Student: The target is the secretion system C-terminal sorting domain-containing protein from Nonlabens: MKILILSFLLGVMGFSSNAIPLEQPTTVHFQLVQKPEKMTLLANPIKDGTLKLSFEHVRSESVNVVIINSLGKRVFESKRSLNNQTQVFDVSSLASGIYFLRVNTDQSNFVKKLIVQ

The starting nanobody is: QVQLQESGGGLVQAGGSLKLSCTASGLISDLDAMGWFRQIARKKREFVASIRLSDGSTNYLDSVKGRFIISRDDAKNTLYLQMNSLKPEDTAVYYCAATEVWLFPGDSGWYSYWGQGTQVTVSS

In silico complex, binder last:
């Protein structure tokens, strides 16, 4: 997300003593100010085979979820429709261990160490 | 939450040098790596350099090896990029990035925290 600097230009007043006052243009560059996208991993370690993710201010319609095991192999992948709500994924096939979670939106990457018990 | 703030960008002549800085603040104890990426308008961010915080291991884009040096000052929580022998093709916005997972140091999709960017312009 980019925040554009609001530009405020005051024009140069050219004076002759009888001249029309120079109107100083005000240039306003509107920008859409947005709260940062946020993801919360609601439980870590995972003890019940469910990955629970909470999203706030996410503007994408979907997210990509990838889990990589300690050997670097992709062991879970899902694209999920999203509207700023909790998403739950069945990861009961994952053995106990340490994993690496990546969740991508159009604007953000959320990366966490994930522990499965 | 981690906040990253870059500084040190600017205009420099070809063959010159710049040193970029990136100060990290917030919940930085879980960070595993930091790095630099760069972006020319309308292109994907390009990996430049990374450093693993636990052991100081570094990785570089081939075209910057021998010219750029990534380093850090743990006492100041500051990452540096010393850029020497600059070329016009090094012109870009440079971003500091950080991740809790070092396995993919050159993949921007595995970095969660990003600065606002600092412009580097190298004139002929």
């Amino acid at each position: 997300m980019k925040i554009l600097i609001l530009s405020f230009l005051l024009g140069v007043m050219g004076f002759s003593s009888n001249a029309i006052p120079l109107e100083q243009p005000t240039t306003v560059h509107f920008q859409l100010v947005q709260k940062p996208e946020k993801m919360t991993l609601l439980a870590n370690p995972i003890k019940d085979g469910t990955l629970k993710l909470s999203f706030e201010h996410v503007r994408s319609e979907s997210v990509n979820v990838v889990i990589i095991n300690s050997l670097g192999k992709r062991v879970f992948e899902s694209k999920r429709s999203l509207n700023n709500q909790t998403q739950v994924f069945d990861v009961s096939s994952l053995a106990s261990g340490i994993y690496f979670l990546r969740v991508n939106t159009d604007q953000s990457n959320f990366v966490k160490k994930l522990i499965v018990q | 939450q981690v906040q990253l703030q870059e500084s040190g960008g600017g205009l420099v002549q070809a063959g010159g040098s710049l040193k970029l800085s990136c100060t990290a603040s917030g919940l930085i104890s879980d960070l595993d790596a930091m790095g630099w990426f760069r972006q020319i308008a309308r292109k994907k961010r390009e990996f430049v350099a990374s450093i693993r915080l636990s052991d100081g291991s570094t990785n570089y884009l081939d075209s910057v090896k021998g010219r750029f040096i990534i380093s850090r000052d743990d006492a100041k929580n500051t990452l540096y990029l010393q850029m020497n022998s600059l070329k016009p093709e090094d012109t870009a916005v440079y971003y500091c990035a950080a991740t809790e997972v070092w396995l993919f140091p050159g993949d921007s999709g595995w970095y969660s925290y990003w600065g606002q960017g600092t412009q580097v312009t190298v004139s002929s």

Tutor: Every structure and binding effect here is computed, not measured.

Student: Numbering each chain sequentially, should I expect S112Y, in the nanobody's CDR3, to leave binding intact or change it?

Tutor: Change it, much for the worse, by prediction. S112 hydrogen-bonds to the backbone of target N109 and V111, while the tyrosine variant cannot be placed reliably. The ring may be too bulky so near that strand.

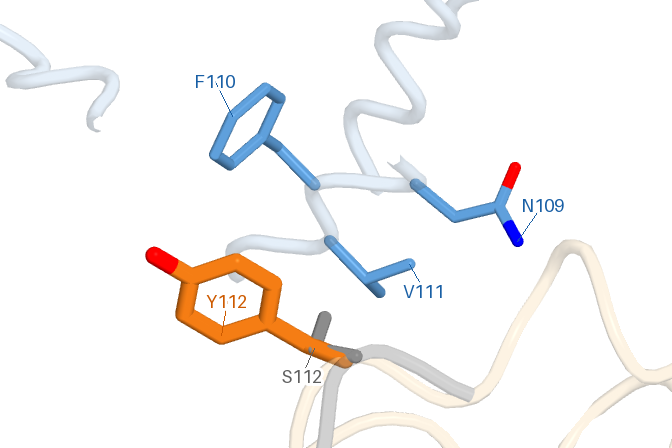
S112Y beside target N109, F110 and V111, with the old side chain gray, the new one orange and target residues blue. In every panel, a dashed line is a polar contact in that particular model; the text goes by what most predictions agree on, which may be fewer bonds.

Student: Is the V101I variant, also in CDR3, predicted to strengthen or weaken binding?

Tutor: To strengthen it, so it becomes the incumbent, our best design so far. Valine rests against target F100 and V111; isoleucine also reaches target K112, probably covering this nonpolar patch better. Elsewhere, binder D107 gains a salt bridge to target R102, while binder E100 loses its bridge to target K112 and binder F104 leaves target I68.

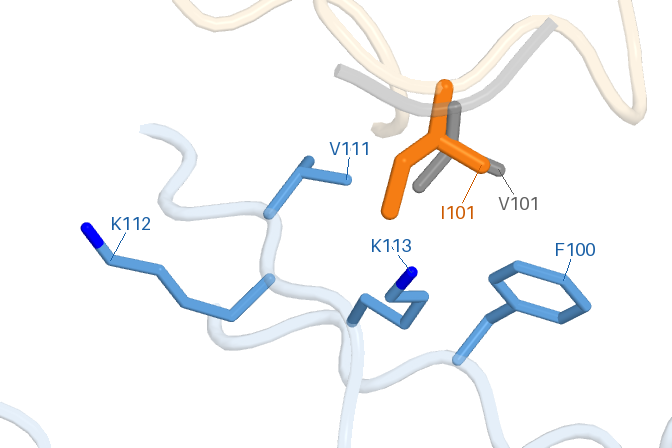
V101I with target F100, V111, K112 and K113.

Student: Does G109R, further along CDR3, strengthen or weaken the complex?

Tutor: It strengthens the modelled complex and joins the incumbent. Arginine keeps glycine's backbone hydrogen bond to target N104 and adds packing against target R102. That apparently outweighs sitting near the positive charges of target R74 and R102, and losing binder D107's salt bridge.

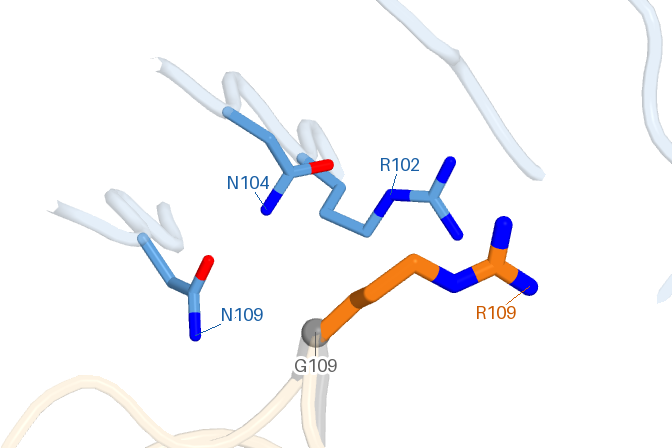
G109R with target R102, N104 and N109.

Student: Should I expect T99Y, near the start of CDR3, to leave binding intact?

Tutor: No, predicted binding becomes far worse. Threonine only grazes target V111, tyrosine finds no lasting contact, and binder W110 loses its hold on target F100. The larger residue may disturb the loop's shape.

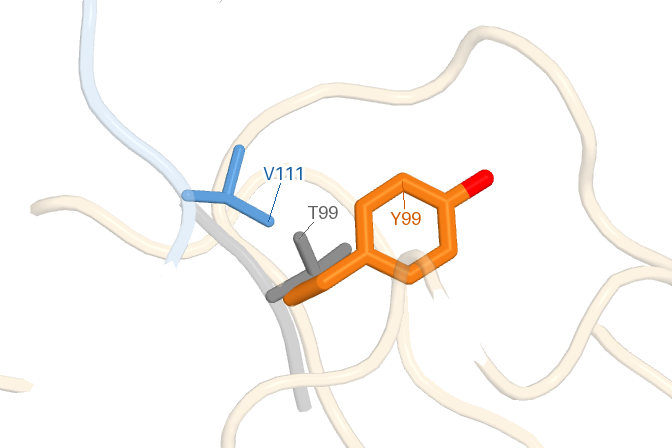
T99Y with target V111.

Student: Is the S108P variant predicted to strengthen or weaken binding?

Tutor: Neither; it stays about the same, and the incumbent stands. Both residues make a backbone hydrogen bond to target N109, so the side chain of this CDR3 position seems to matter little.

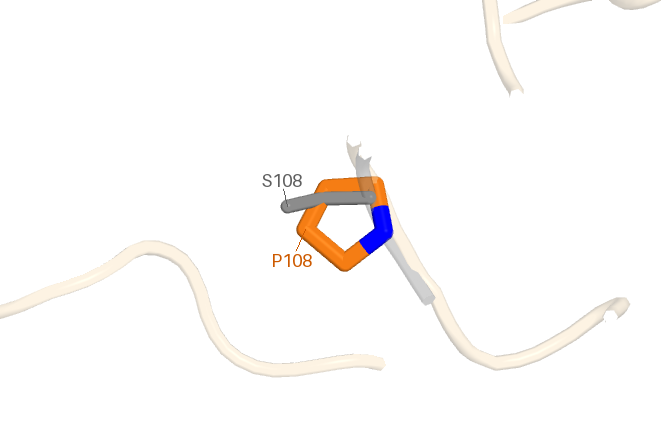
S108P, with no target residue close enough to draw.

Student: Does Y111K in CDR3 strengthen or weaken the complex?

Tutor: It weakens it greatly in the prediction, leaving no dependable pose. Tyrosine's contact is a backbone hydrogen bond to target N109, which lysine could also make, so the contacts don't explain this. Perhaps the ring supports the loop.

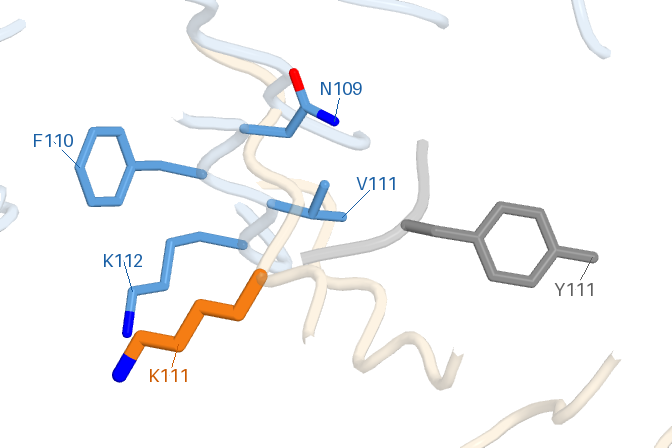
Y111K laid onto the incumbent's pose, with target N109, F110, V111 and K112.

Student: Should I expect I28T in CDR1 plus R52S in CDR2 to change binding?

Tutor: Expect it to stay about intact. Neither position touches the target consistently, before or after, and the pair is not kept.

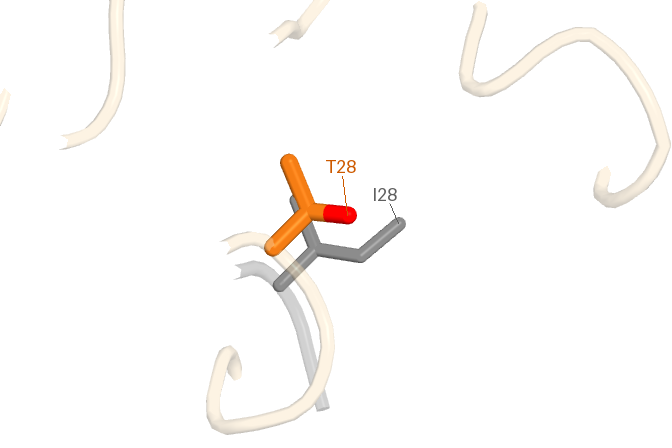
I28T, with no target residue near enough to show.

Student: Is the R109S variant predicted to strengthen or weaken binding?

Tutor: To weaken it, so arginine stays. Serine preserves the backbone bond to target N104, still touches target R102, adds a hydrogen bond to it and removes the like charge. That sounds favorable, so the contacts leave the loss unexplained; arginine's longer chain may simply pack better.

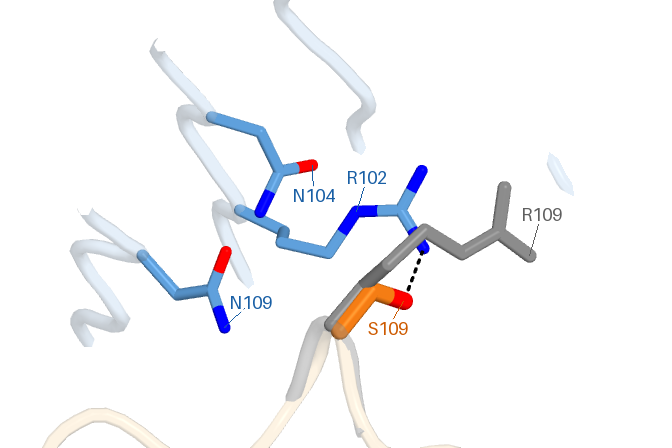
R109S with target R102, N104 and N109.

Student: Does R52S together with W102Y in CDR3 strengthen or weaken the complex?

Tutor: The pair strengthens the computed complex, and both mutations enter the incumbent. Neither position has a stable target contact in either form, so any benefit is presumably indirect. R52S made little difference alongside I28T, which hints at W102Y, but no trial tests that mutation alone.

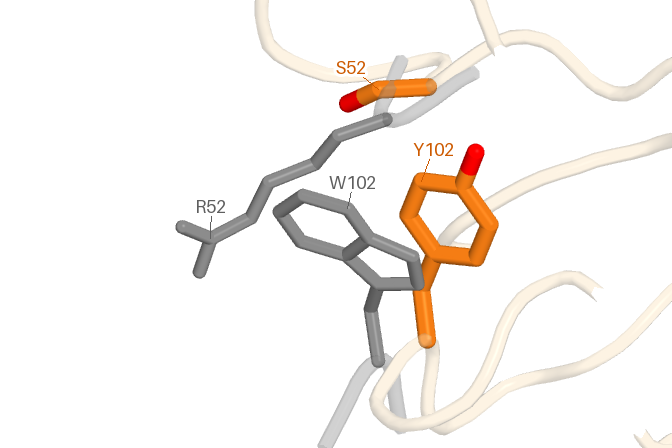
R52S and W102Y, with no target residue close enough to draw.

Student: Should I expect W110S in CDR3 to leave binding intact or change it?

Tutor: Change it, with a large predicted loss. Tryptophan lies across target I68, F100, L101, R102 and V111; serine offers only a hydrogen bond to that arginine. The nanobody shifts, binder D107 regains its salt bridge, and binder R109 moves from target R102 to N104. These polar contacts seem a poor substitute for the broad ring.

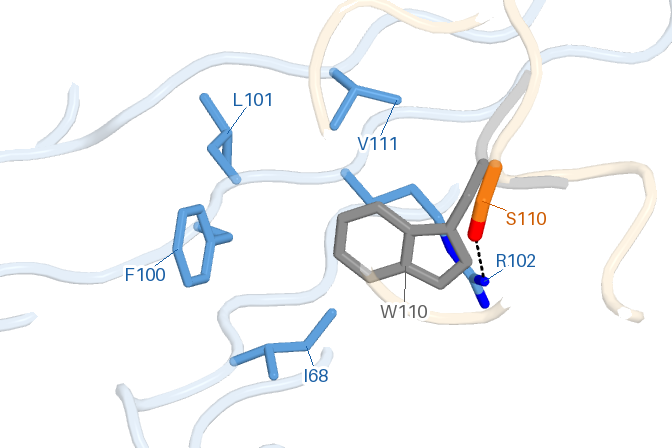
W110S with target I68, F100, L101, R102 and V111.

Student: Is the S112M variant predicted to strengthen or weaken binding?

Tutor: Neither, to any real extent, so serine remains. Methionine trades the hydrogen bond to target N109's backbone for packing against target V111. That bond thus appears replaceable, and a flexible chain may fit where tyrosine's rigid ring does not.

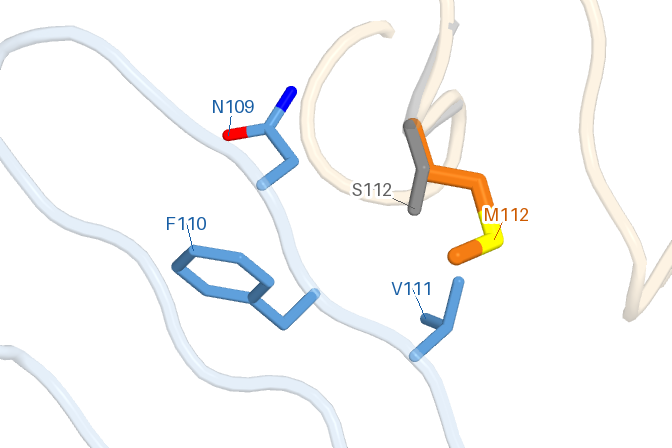
S112M with target N109, F110 and V111.

Student: Does I101S strengthen or weaken the complex?

Tutor: It weakens the modelled complex sharply. Isoleucine nestles against target F100, V111 and K112, whereas serine just brushes the first two, and the pose moves. A small polar group probably leaves this patch underfilled.

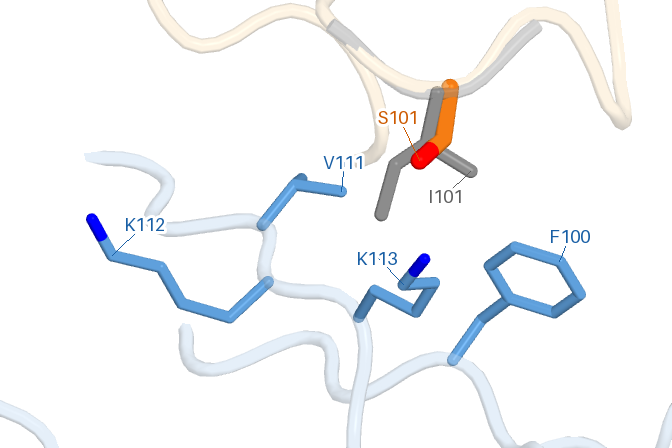
I101S with target F100, V111, K112 and K113.

Student: Should I expect L103F with Y111F, both in CDR3, to change binding?

Tutor: Yes, for the worse, as computed. Binder L103 touches target F100, and phenylalanine there extends to target I68, S70, L71 and G72 too. Binder F111 retains the backbone bond to target N109 but lacks tyrosine's hydroxyl. Either mutation could be responsible, and a wider footprint is no guarantee of improvement.

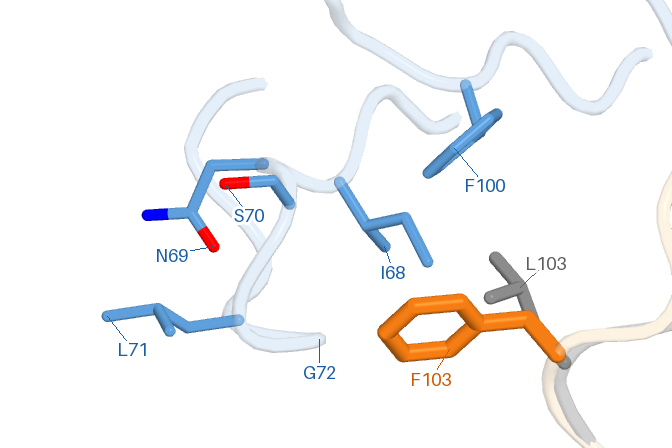
L103F with target I68, N69, S70, L71, G72 and F100.

Student: Is the W110Q variant predicted to strengthen or weaken binding?

Tutor: To weaken it severely, with no convincing pose emerging. Glutamine is longer than serine, but it presumably still cannot replace tryptophan's flat surface over target I68, F100 and their neighbors.

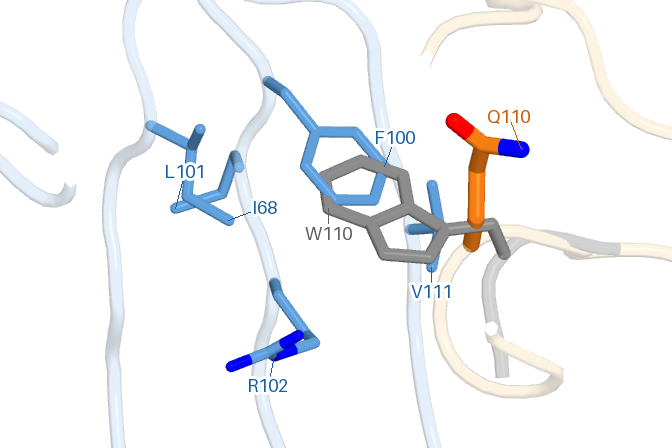
W110Q with target I68, F100, L101, R102 and V111.

Student: Does I101Q strengthen or weaken the complex?

Tutor: It weakens it heavily in the model. Glutamine still meets target F100 and V111 but misses K112. Valine misses it too, so the likelier problem is a polar amide against nonpolar side chains.

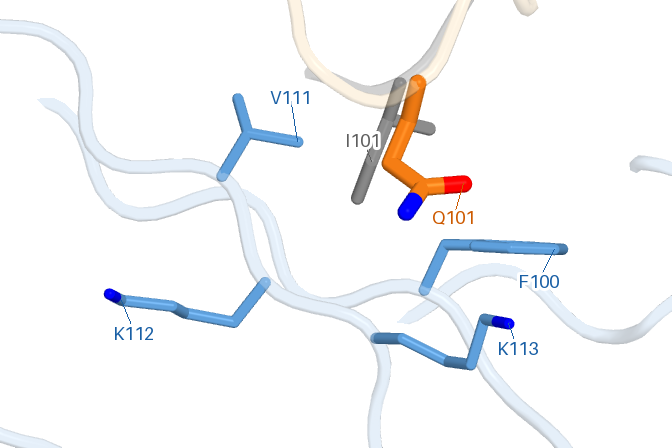
I101Q with target F100, V111, K112 and K113.

Student: Should I expect R109G with W110F to leave binding intact?

Tutor: No, the prediction is far worse. Glycine keeps the backbone bond to target N104 but gives up packing on target R102. Phenylalanine holds target I68, R102 and V111 but loses F100 and L101. The pose shifts and binder D107's salt bridge returns. The earlier gain from G109R suggests the reversal costs something, so the smaller ring cannot take all the blame.

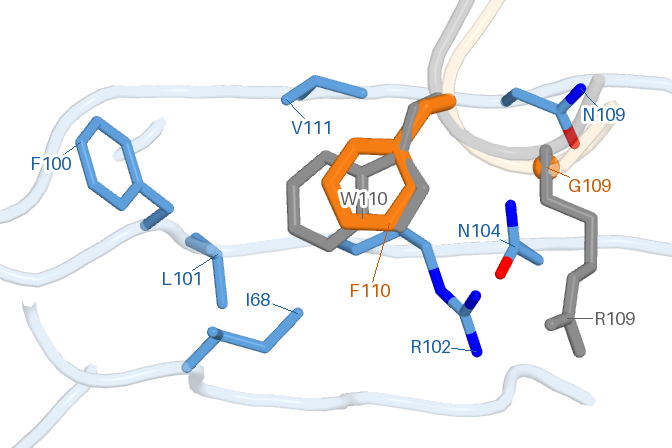
W110F and R109G with target I68, F100, L101, R102, N104, N109 and V111.

Student: Is the R109W variant predicted to strengthen or weaken binding?

Tutor: To weaken it greatly. Where arginine lies along target R102 and bonds to N104 through its backbone, tryptophan yields no trustworthy pose. The site may accept a long flexible chain but not a wide rigid one.

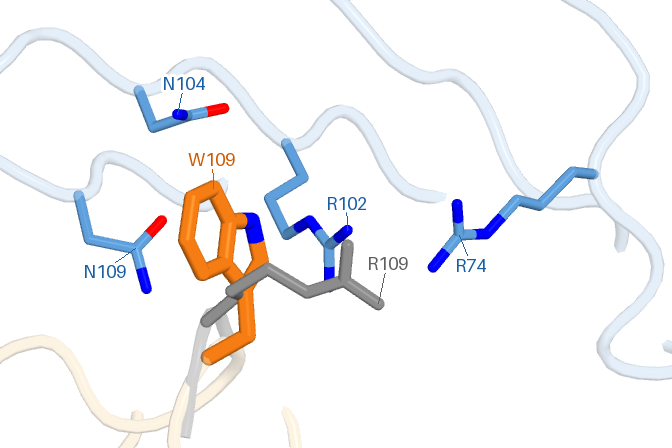
R109W with target R74, R102, N104 and N109.

Student: Which design comes out best overall?

Tutor: The incumbent carrying R52S, V101I, W102Y and G109R. Its predicted binding is far better than the start's, and its interface is modelled with confidence: QVQLQESGGGLVQAGGSLKLSCTASGLISDLDAMGWFRQIARKKREFVASISLSDGSTNYLDSVKGRFIISRDDAKNTLYLQMNSLKPEDTAVYYCAATEIYLFPGDSRWYSYWGQGTQVTVSS

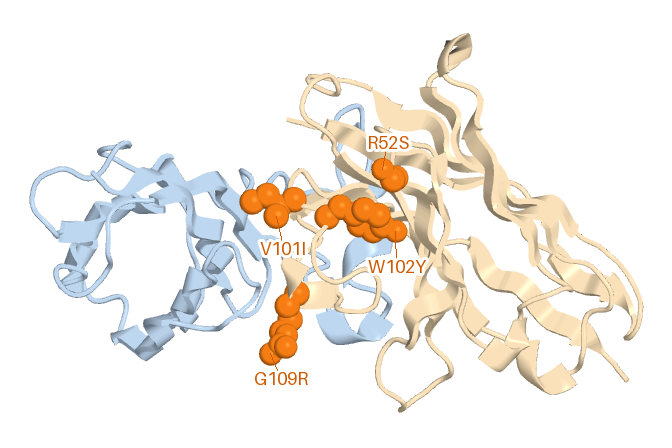
The final complex, with the target pale blue, the binder pale orange and side chains that differ from the start as orange spheres.

Student: What does this target want from a binder?

Tutor: The predictions favor a CDR3 that covers the nonpolar patch around target I68, F100 and V111. That means tryptophan at binder 110 and a branched hydrophobic residue at 101, preferably isoleucine, with L103 also resting on target F100. At binder 109 they prefer arginine to glycine, serine or tryptophan, despite the nearby positive charges.

The backbones of binder 108, 109 and 111 add hydrogen bonds to target N104 and N109. Binder 108 tolerates serine or proline, 112 tolerates serine or methionine, and 111 is safest as tyrosine. Away from the interface, S52 and Y102 are favored as a pair.

The predictions argue against polar replacements at binder 101 or 110, lysine at 111, and large aromatic rings at 99, 109 or 112. They also warn against giving up packing for a salt bridge or an extra hydrogen bond.